Q: The target is ribosomal silencing factor RsfS from Acidimicrobiia, and the binder is a 94-residue minibinder.

Target: MASVRQASPVSSGVHALQPSPTDTGAEVPPLVQAAVDGAAEMSAERIVALDVGDVLAITDWFIIASAPNARRVRRIAELMEAHVKAAGGPGPLRTEGLDEAHWVLLDFGEFVAHIFHEPSREYYDLERLWSDVPRREFG

Starting design: RRVRIRRRVRVRVPRRWRRALVGPREVVVRGRRFAWFKRVFVDEEGDIALVAISFIYYPEDGGAPELYNVVLESDDLDEEEIEEILEEFVEELE

Here is the predicted structure of the unmutated complex.
């Protein structure tokens, strides 16, 4: 059927045809934005921030991103940490998963970053669990 | 204390409370795949005020993962107690 154009963001004839909302929730907090900027500098794929604070008590925001290989997953984690520090924020209270780099978790307290090896992102499917919360996509 | 498992939880936690995260922990209980997180919230006096446990059930047939929540006021559960809850959860599926 119709093929996806290479220059467009994810567009495949399913739900991905909808344009990303420009403002579906509260503005992203500055430290969350700093972490996103770090991931983007390392070319993280499909960076999304989910406003989970009104639905789930464990934190206020999730950041989800992915990369094609373990080395880049680890580099994204390093850049996110460095950017948060440069913006005056703390280092992570806790980091999990760096050795295998299939699912890396950075716990910044008020937000949590999830950085996946691309196949693991699809396997764990975390985004579907919170599909009904406000989200911001970064391109 | 009673443990109630809820599919949806709407809880507001003061921003100034400290929070500690445990997880993700992947576990297989009676052949069923789970992942869980626990967040411990500590109030300004240093006391545990709320514990939120979220667990993800991955259905055997490859269906969409399912989120379940346990919220405790002024109480906590360790990893062994969480796994016992998951064992009871699986028994009720059967």
């Amino acid at each position: 059927m119709a093929s996806v154009r290479q220059a467009s963001p994810v567009s495949s004839g399913v739900h991905a045809l909808q344009p990303s909302p420009t403002d579906t929730g509260a503005e992203v907090p500055p430290l969350v934005q700093a972490a996103v900027d770090g991931a983007a500098e390392m070319s993280a794929e499909r960076i999304v921030a989910l406003d989970v604070g009104d639905v789930l008590a464990i934190t206020d925001w999730f950041i989800i991103a992915s990369a094609p290989n373990a080395r880049r997953v680890r580099r994204i984690a390093e850049l996110m940490e460095a950017h948060v520090k440069a913006a005056g924020g703390p280092g992570p209270l806790r980091t999990e998963g760096l050795d295998e780099a299939h699912w890396v978790l950075l716990d910044f307290g008020e937000f949590v970053a999830h950085i996946f090896h691309e196949p693991s992102r699809e396997y764990y499917d975390l985004e579907r669990l919170w599909s009904d919360v406000p989200r911001r996509e970064f391109g | 204390r009673r443990v109630r498992i809820r599919r949806r939880v709407r809880v507001r936690v003061p921003r100034r409370w400290r929070r500690a995260l445990v997880g993700p922990r992947e576990v297989v209980v009676r052949g069923r795949r789970f992942a869980w997180f626990k967040r411990v919230f500590v109030d300004e006096e240093g006391d545990i005020a709320l514990v939120a446990i979220s667990f993800i059930y991955y259905p055997e047939d490859g269906g969409a993962p399912e989120l379940y929540n346990v919220v405790l006021e002024s109480d906590d559960l360790d990893e062994e107690e969480i796994e016992e809850i998951l064992e009871e959860f699986v028994e009720e599926l059967e």

How does the binder sit?

A: The structures and binding effects are all computed, not measured, so they may be mistaken. The binder's strands and loops lie across the target. Binder F37 rests on target I58, W103, L105 and H114, while binder R39 pairs with target D107. Binder I56, Y58 and L67 meet the target's helical residues L129, Y124 and W130, respectively. This design is our first reference, the best so far, on which replacements are made.

Q: The first trial makes V11L, R33V and L50F. Binder V11 touches target A57, binder R33 hydrogen-bonds to target Y123, and binder L50 has no lasting contact. What is the effect on affinity?

A: No discernible effect is predicted, so the reference stays. Leucine keeps the contact with target A57, valine only grazes target Y123, and phenylalanine finds no partner. Binder L67 gains target L56, which may offset the lost hydrogen bond.

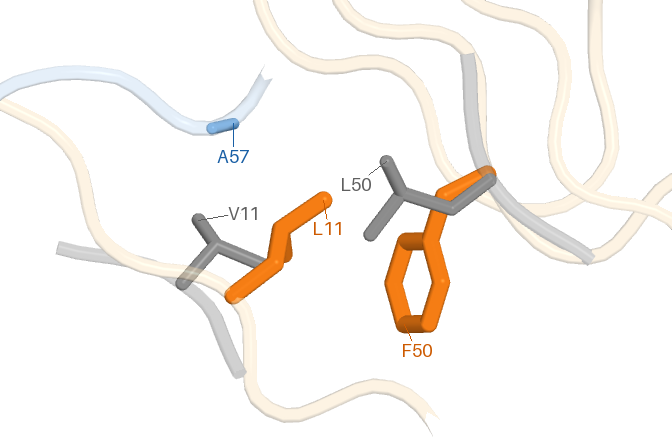
V11L and L50F are shown with target A57, with old side chains in gray, new ones in orange and target residues in blue. Only one of the repeated predictions is pictured each time, with dashes for its possible hydrogen bonds; the text counts only contacts that most of the models share.

Q: Next come V9G, R18L and A64D, all in loops. Binder V9 grazes target V55 and L56, binder R18 has no steady partner, and binder A64 touches target R128. Is binding up, down or flat?

A: Up by a large predicted margin, making this the reference. Binder G9 forms a backbone hydrogen bond with target D54, binder L18 meets target G109, and binder D64 has no steady contact. Binder A20 and L21 gain target L93 and I58, respectively, though binder R15 loses its salt bridge to target E110. The loop may settle better, but no single replacement can be credited.

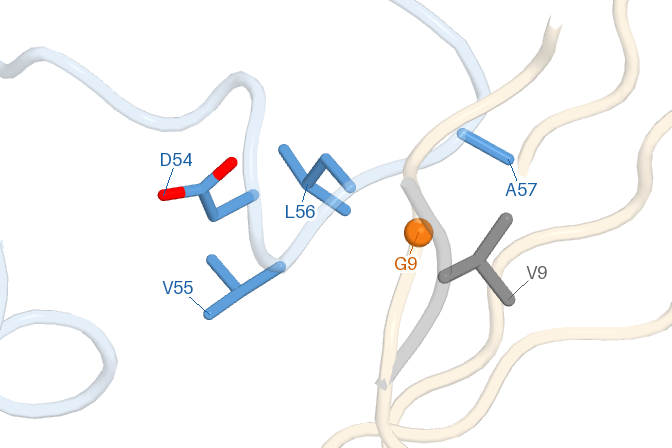
V9G is shown beside target D54, V55, L56 and A57, with the old binder laid onto the new pose.

Q: Binder F41, on the second strand, just brushes target A57. Does F41Y lose affinity?

A: No, it gains predicted affinity and becomes the reference. Tyrosine hydrogen-bonds to the backbone of target A57. Its added hydroxyl probably turns a glancing contact into a specific one while keeping the ring.

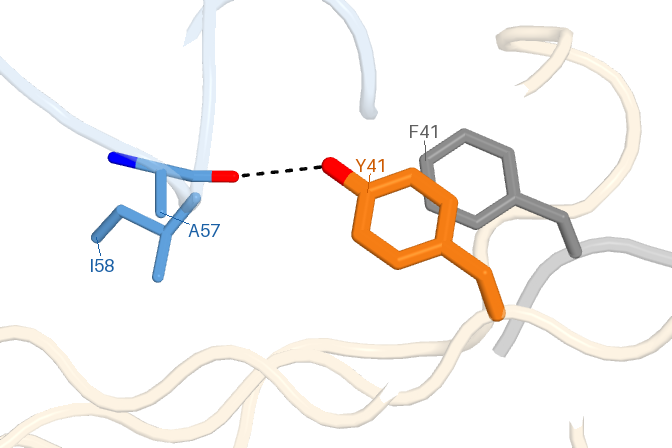
F41Y is shown with target A57 and I58.

Q: Binder R8 and R15 form salt bridges with target D132 and D60, respectively, and binder L67 lies against target V55 and L56. How do R8H, R15M and L67V affect affinity?

A: Predicted affinity decreases sharply. The binder shifts, with histidine bonding to the backbone of target D54, methionine touching target L93 and G109, and valine meeting target L129 and W130. Removing two positive charges that face acidic residues is a plausible cause.

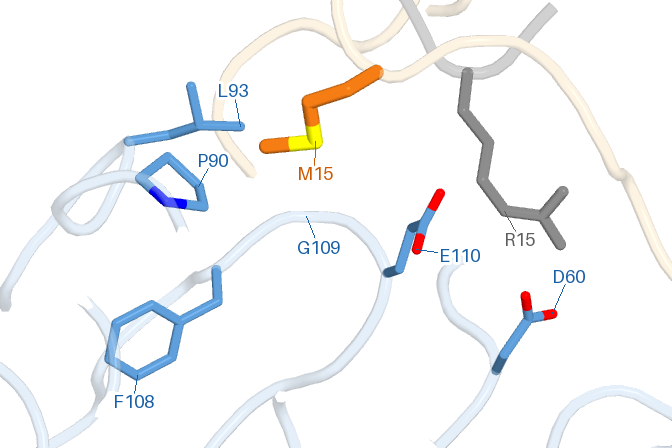
R15M is shown with target residues including D60, L93, G109 and E110.

Q: Now take V11R, G23A and I56S. Binder V11 touches target A57, binder G23 skims target R94, E96 and L105, and binder I56 rests on target L129. Up, down or flat?

A: Far down in the prediction, and the binder cannot be placed reliably. Two hydrophobic contacts become charged or polar and a loop loses a flexible glycine, any of which might contribute.

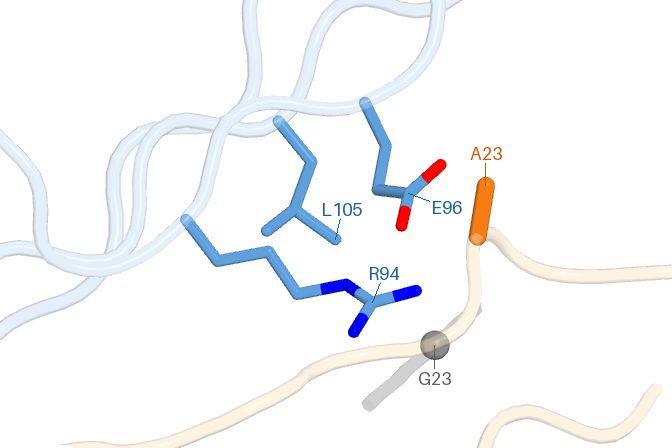
G23A is shown near target R94, E96 and L105.

Q: Binder R19, in a loop, hardly reaches target L93 and D107. Does R19V lose affinity?

A: Yes, a large loss is predicted. Valine makes no lasting contact, and binder R15 stops packing against target D60. These small changes do not explain so large a drop; perhaps branched valine alters the loop's shape.

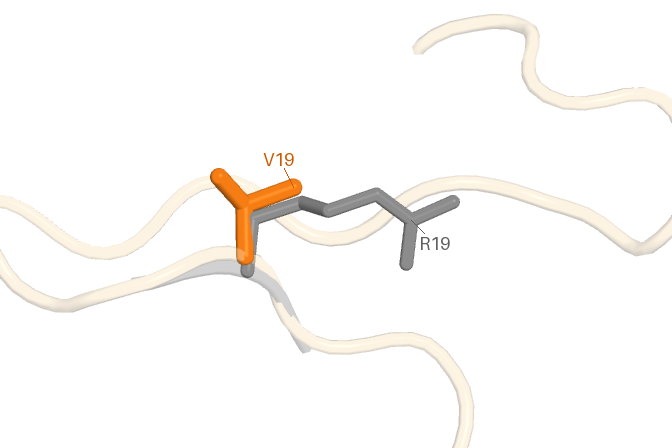
R19V is shown with no target residue close enough to draw.

Q: Binder R10, also in a loop, forms a salt bridge with target D54. What does R10L do to affinity?

A: Computed affinity decreases greatly, and no dependable pose emerges. Leucine cannot pair with aspartate, which suggests that the charge helps anchor this loop.

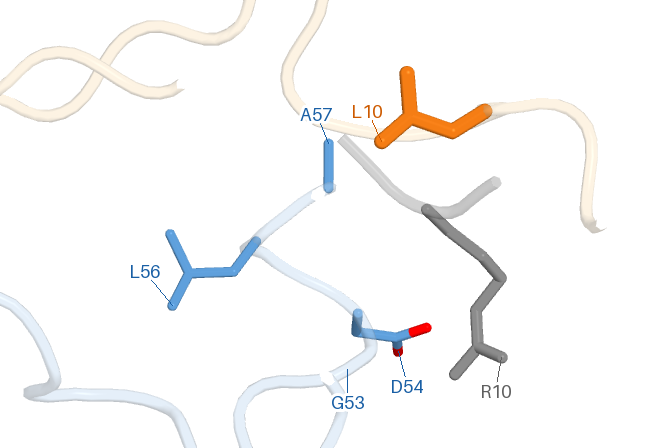
R10L is laid onto the earlier pose beside target G53, D54, L56 and A57.

Q: Binder L67, on the fourth strand, contacts target V55 and L56. Is L67Q up, down or flat?

A: Flat, as modelled, so leucine stays. Glutamine hydrogen-bonds to target W130 and the backbone of target V55 while still touching target L56. The new bonds may just repay the cost of taking a polar group out of water.

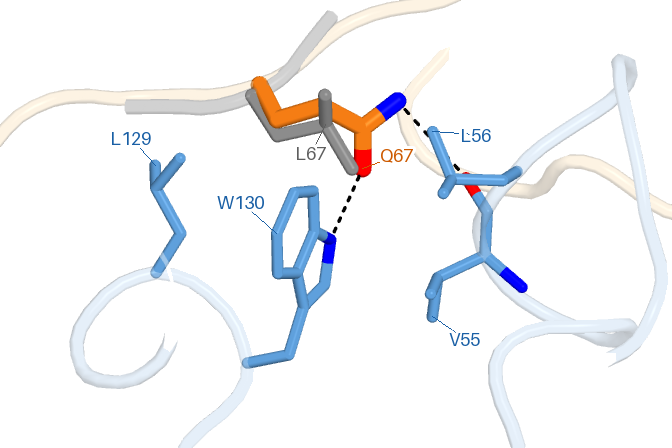
L67Q is shown with target V55, L56, L129 and W130.

Q: Binder R39 pairs with target D107 and bonds to the backbones of target I58 and G109. Binder I56 touches target L129, which binder E66 only brushes. Does combining R39I, I56F and E66I lose affinity?

A: Yes, predicted affinity falls steeply, with no trustworthy placement. Isoleucine cannot make arginine's polar bonds, a likely cause, though the other replacements may share the blame.

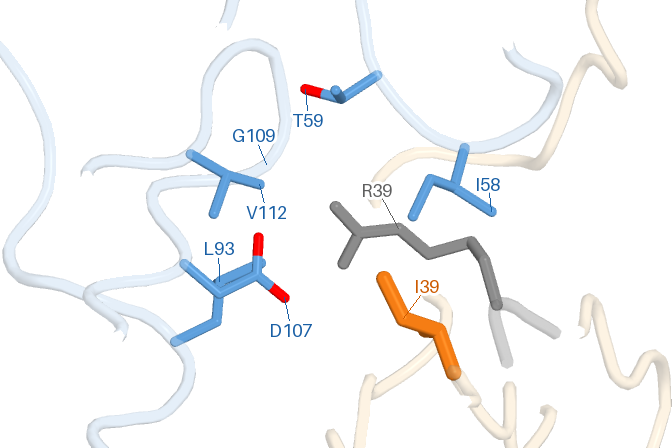
R39I is shown with target residues including I58, D107 and G109.

Q: Binder L21 nestles against target I58, L105 and D107, and its backbone bonds to target R94 and D107. How does L21P affect affinity?

A: A large decrease is predicted, and the pose becomes uncertain. Proline lacks a backbone amide hydrogen, restricts the loop and has less reach than leucine, so it probably disrupts both bonding and packing.

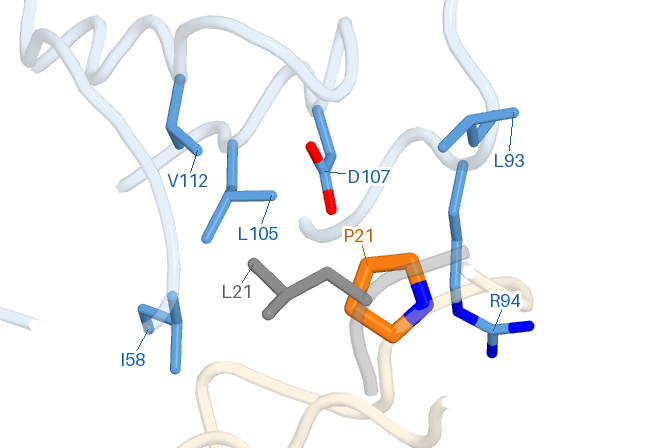
L21P is shown with target residues including I58, R94, L105 and D107.

Q: Next are G9I and E26I. In the reference, binder G9 shares a backbone hydrogen bond with target V55, and binder E26, on the first strand, bonds to target Y124. Up, down or flat?

A: Up in the prediction, and this becomes the reference. Binder I9 lies against target L56 and A57, binder I26 meets target W103 and Y124, and binder L21 gains target V112. These nonpolar and aromatic surfaces may reward packing more than the former hydrogen bonds, although neither replacement is tested alone.

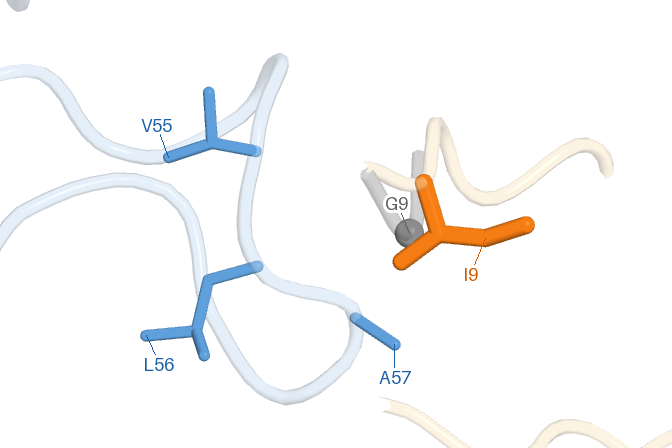
G9I is shown beside target V55, L56 and A57.

Q: Binder I9 touches target L56 and A57. Binder R15 pairs with target D60 and bonds to the target backbone at T59 and A57, where binder Y41 also bonds. Do I9V, R15F and Y41D together lose affinity?

A: Yes, the expected loss is large. Valine reaches only target A57, neither phenylalanine nor aspartate holds a contact, and binder R33 loses its bond to target Y123. The grip on the target loop around A57 seems to loosen at several points.

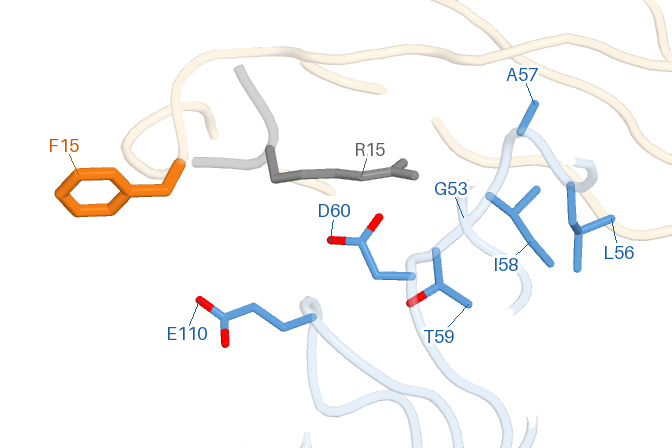
R15F is shown with target residues including A57, T59, D60 and E110.

Q: Binder D64 now forms a salt bridge with target R128, and binder L67 touches target L56 and W130. What is the effect of D64E with L67Y?

A: Modelled affinity decreases. Glutamate keeps the salt bridge, and tyrosine keeps leucine's partners while adding target L129. The contacts do not account for the decline, though the larger side chains may fit less comfortably.

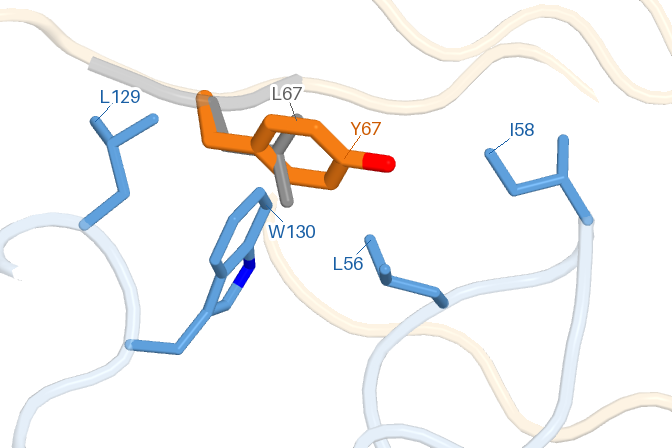
L67Y is shown with target L56, I58, L129 and W130, with the old binder laid onto the new pose.

Q: R39Y alone replaces the second-strand arginine that links to target D107, I58 and G109. Up, down or flat?

A: Sharply down, by prediction, with no reliable pose. Tyrosine offers neither the positive charge nor the multiple hydrogen-bond donors that this site appears to need.

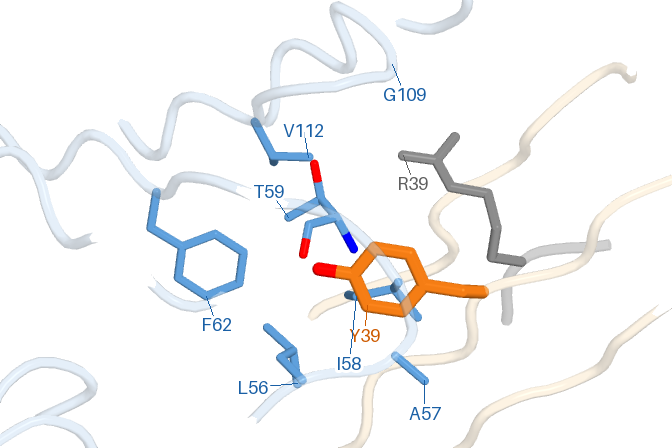
R39Y is laid onto the earlier pose near target residues including I58, T59, G109 and V112.

Q: Binder A20 touches target L93 and R94, binder I26 touches target W103 and Y124, and binder V90, in the helix, has no steady target contact. Do A20S, I26E and V90L lose affinity?

A: Yes, much predicted affinity is lost. Serine keeps only target L93, glutamate regains the bond to target Y124 but loses target W103, and leucine makes no steady contact. Reduced hydrophobic packing is plausible, but the effects cannot be separated.

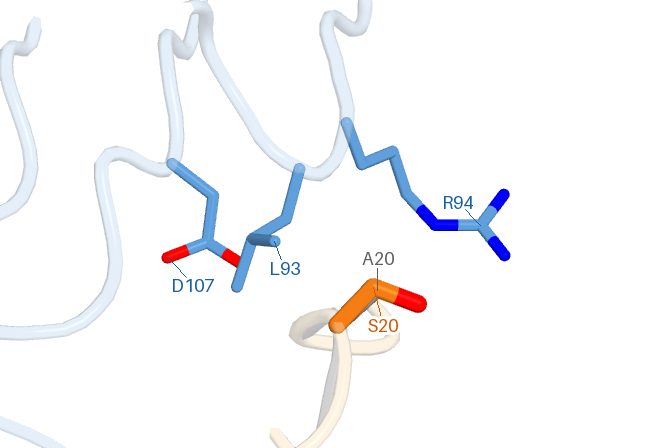
A20S is shown with target L93, R94 and D107.

Q: Binder I9 rests on target L56 and A57, and binder R39 engages target I58, D107 and G109. How do I9Y and R39K affect affinity?

A: Predicted affinity decreases greatly. Tyrosine only skims target V55, L56 and A57. Lysine retains target D107 and I58 but misses the backbone of target G109, and binder R15 loses its bonds to target A57 and T59. Charge alone may not substitute for arginine, or tyrosine may fit poorly.

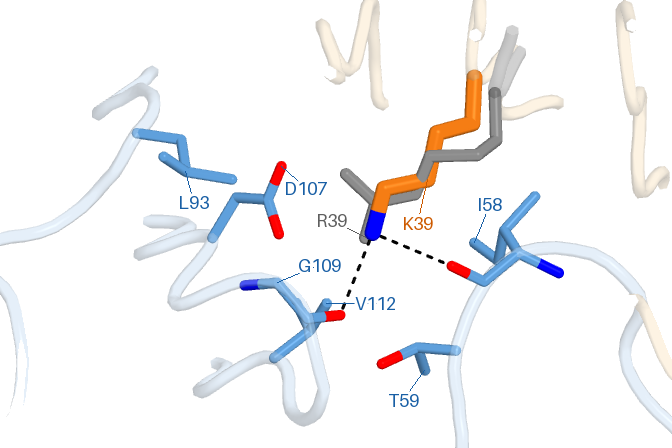
R39K is shown with target residues including I58, D107 and G109.

Q: Which design is best overall?

A: The reference from the G9I and E26I trial, predicted to bind far better than the start. Relative to the start, it carries V9I, R18L, E26I, F41Y and A64D.

Final design: RRVRIRRRIRVRVPRRWLRALVGPRIVVVRGRRFAWFKRVYVDEEGDIALVAISFIYYPEDGGDPELYNVVLESDDLDEEEIEEILEEFVEELE

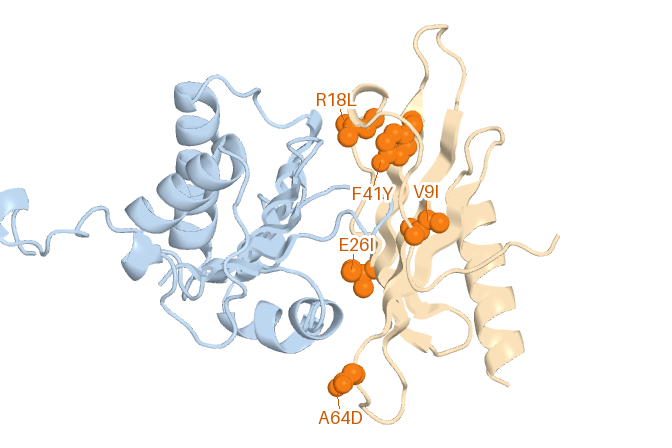
The final complex is shown with the target in pale blue, the binder in pale orange and side chains that differ from the start as orange spheres.

Q: What does this target want from a binder?

A: The predictions favor arginines facing its acidic residues: binder R39 at target D107 and binder R10 at target D54, with less direct evidence for binder R8 and R15. They also favor hydrogen bonds to the target backbone from A57 to T59, supplied by binder R15, R39 and Y41.

Around these, they favor hydrophobic packing: binder L21 and F37 on target I58 and L105, binder I9 on target L56 and A57, and binder I26 on target W103 and Y124. Of these, only binder L21 is replaced alone, and binder F37 is untested. Binder position 67 accepts leucine or glutamine.

The predictions argue against removing those arginines, putting proline at binder position 21, or assuming that a loop residue with little contact, such as binder R19, is free to change.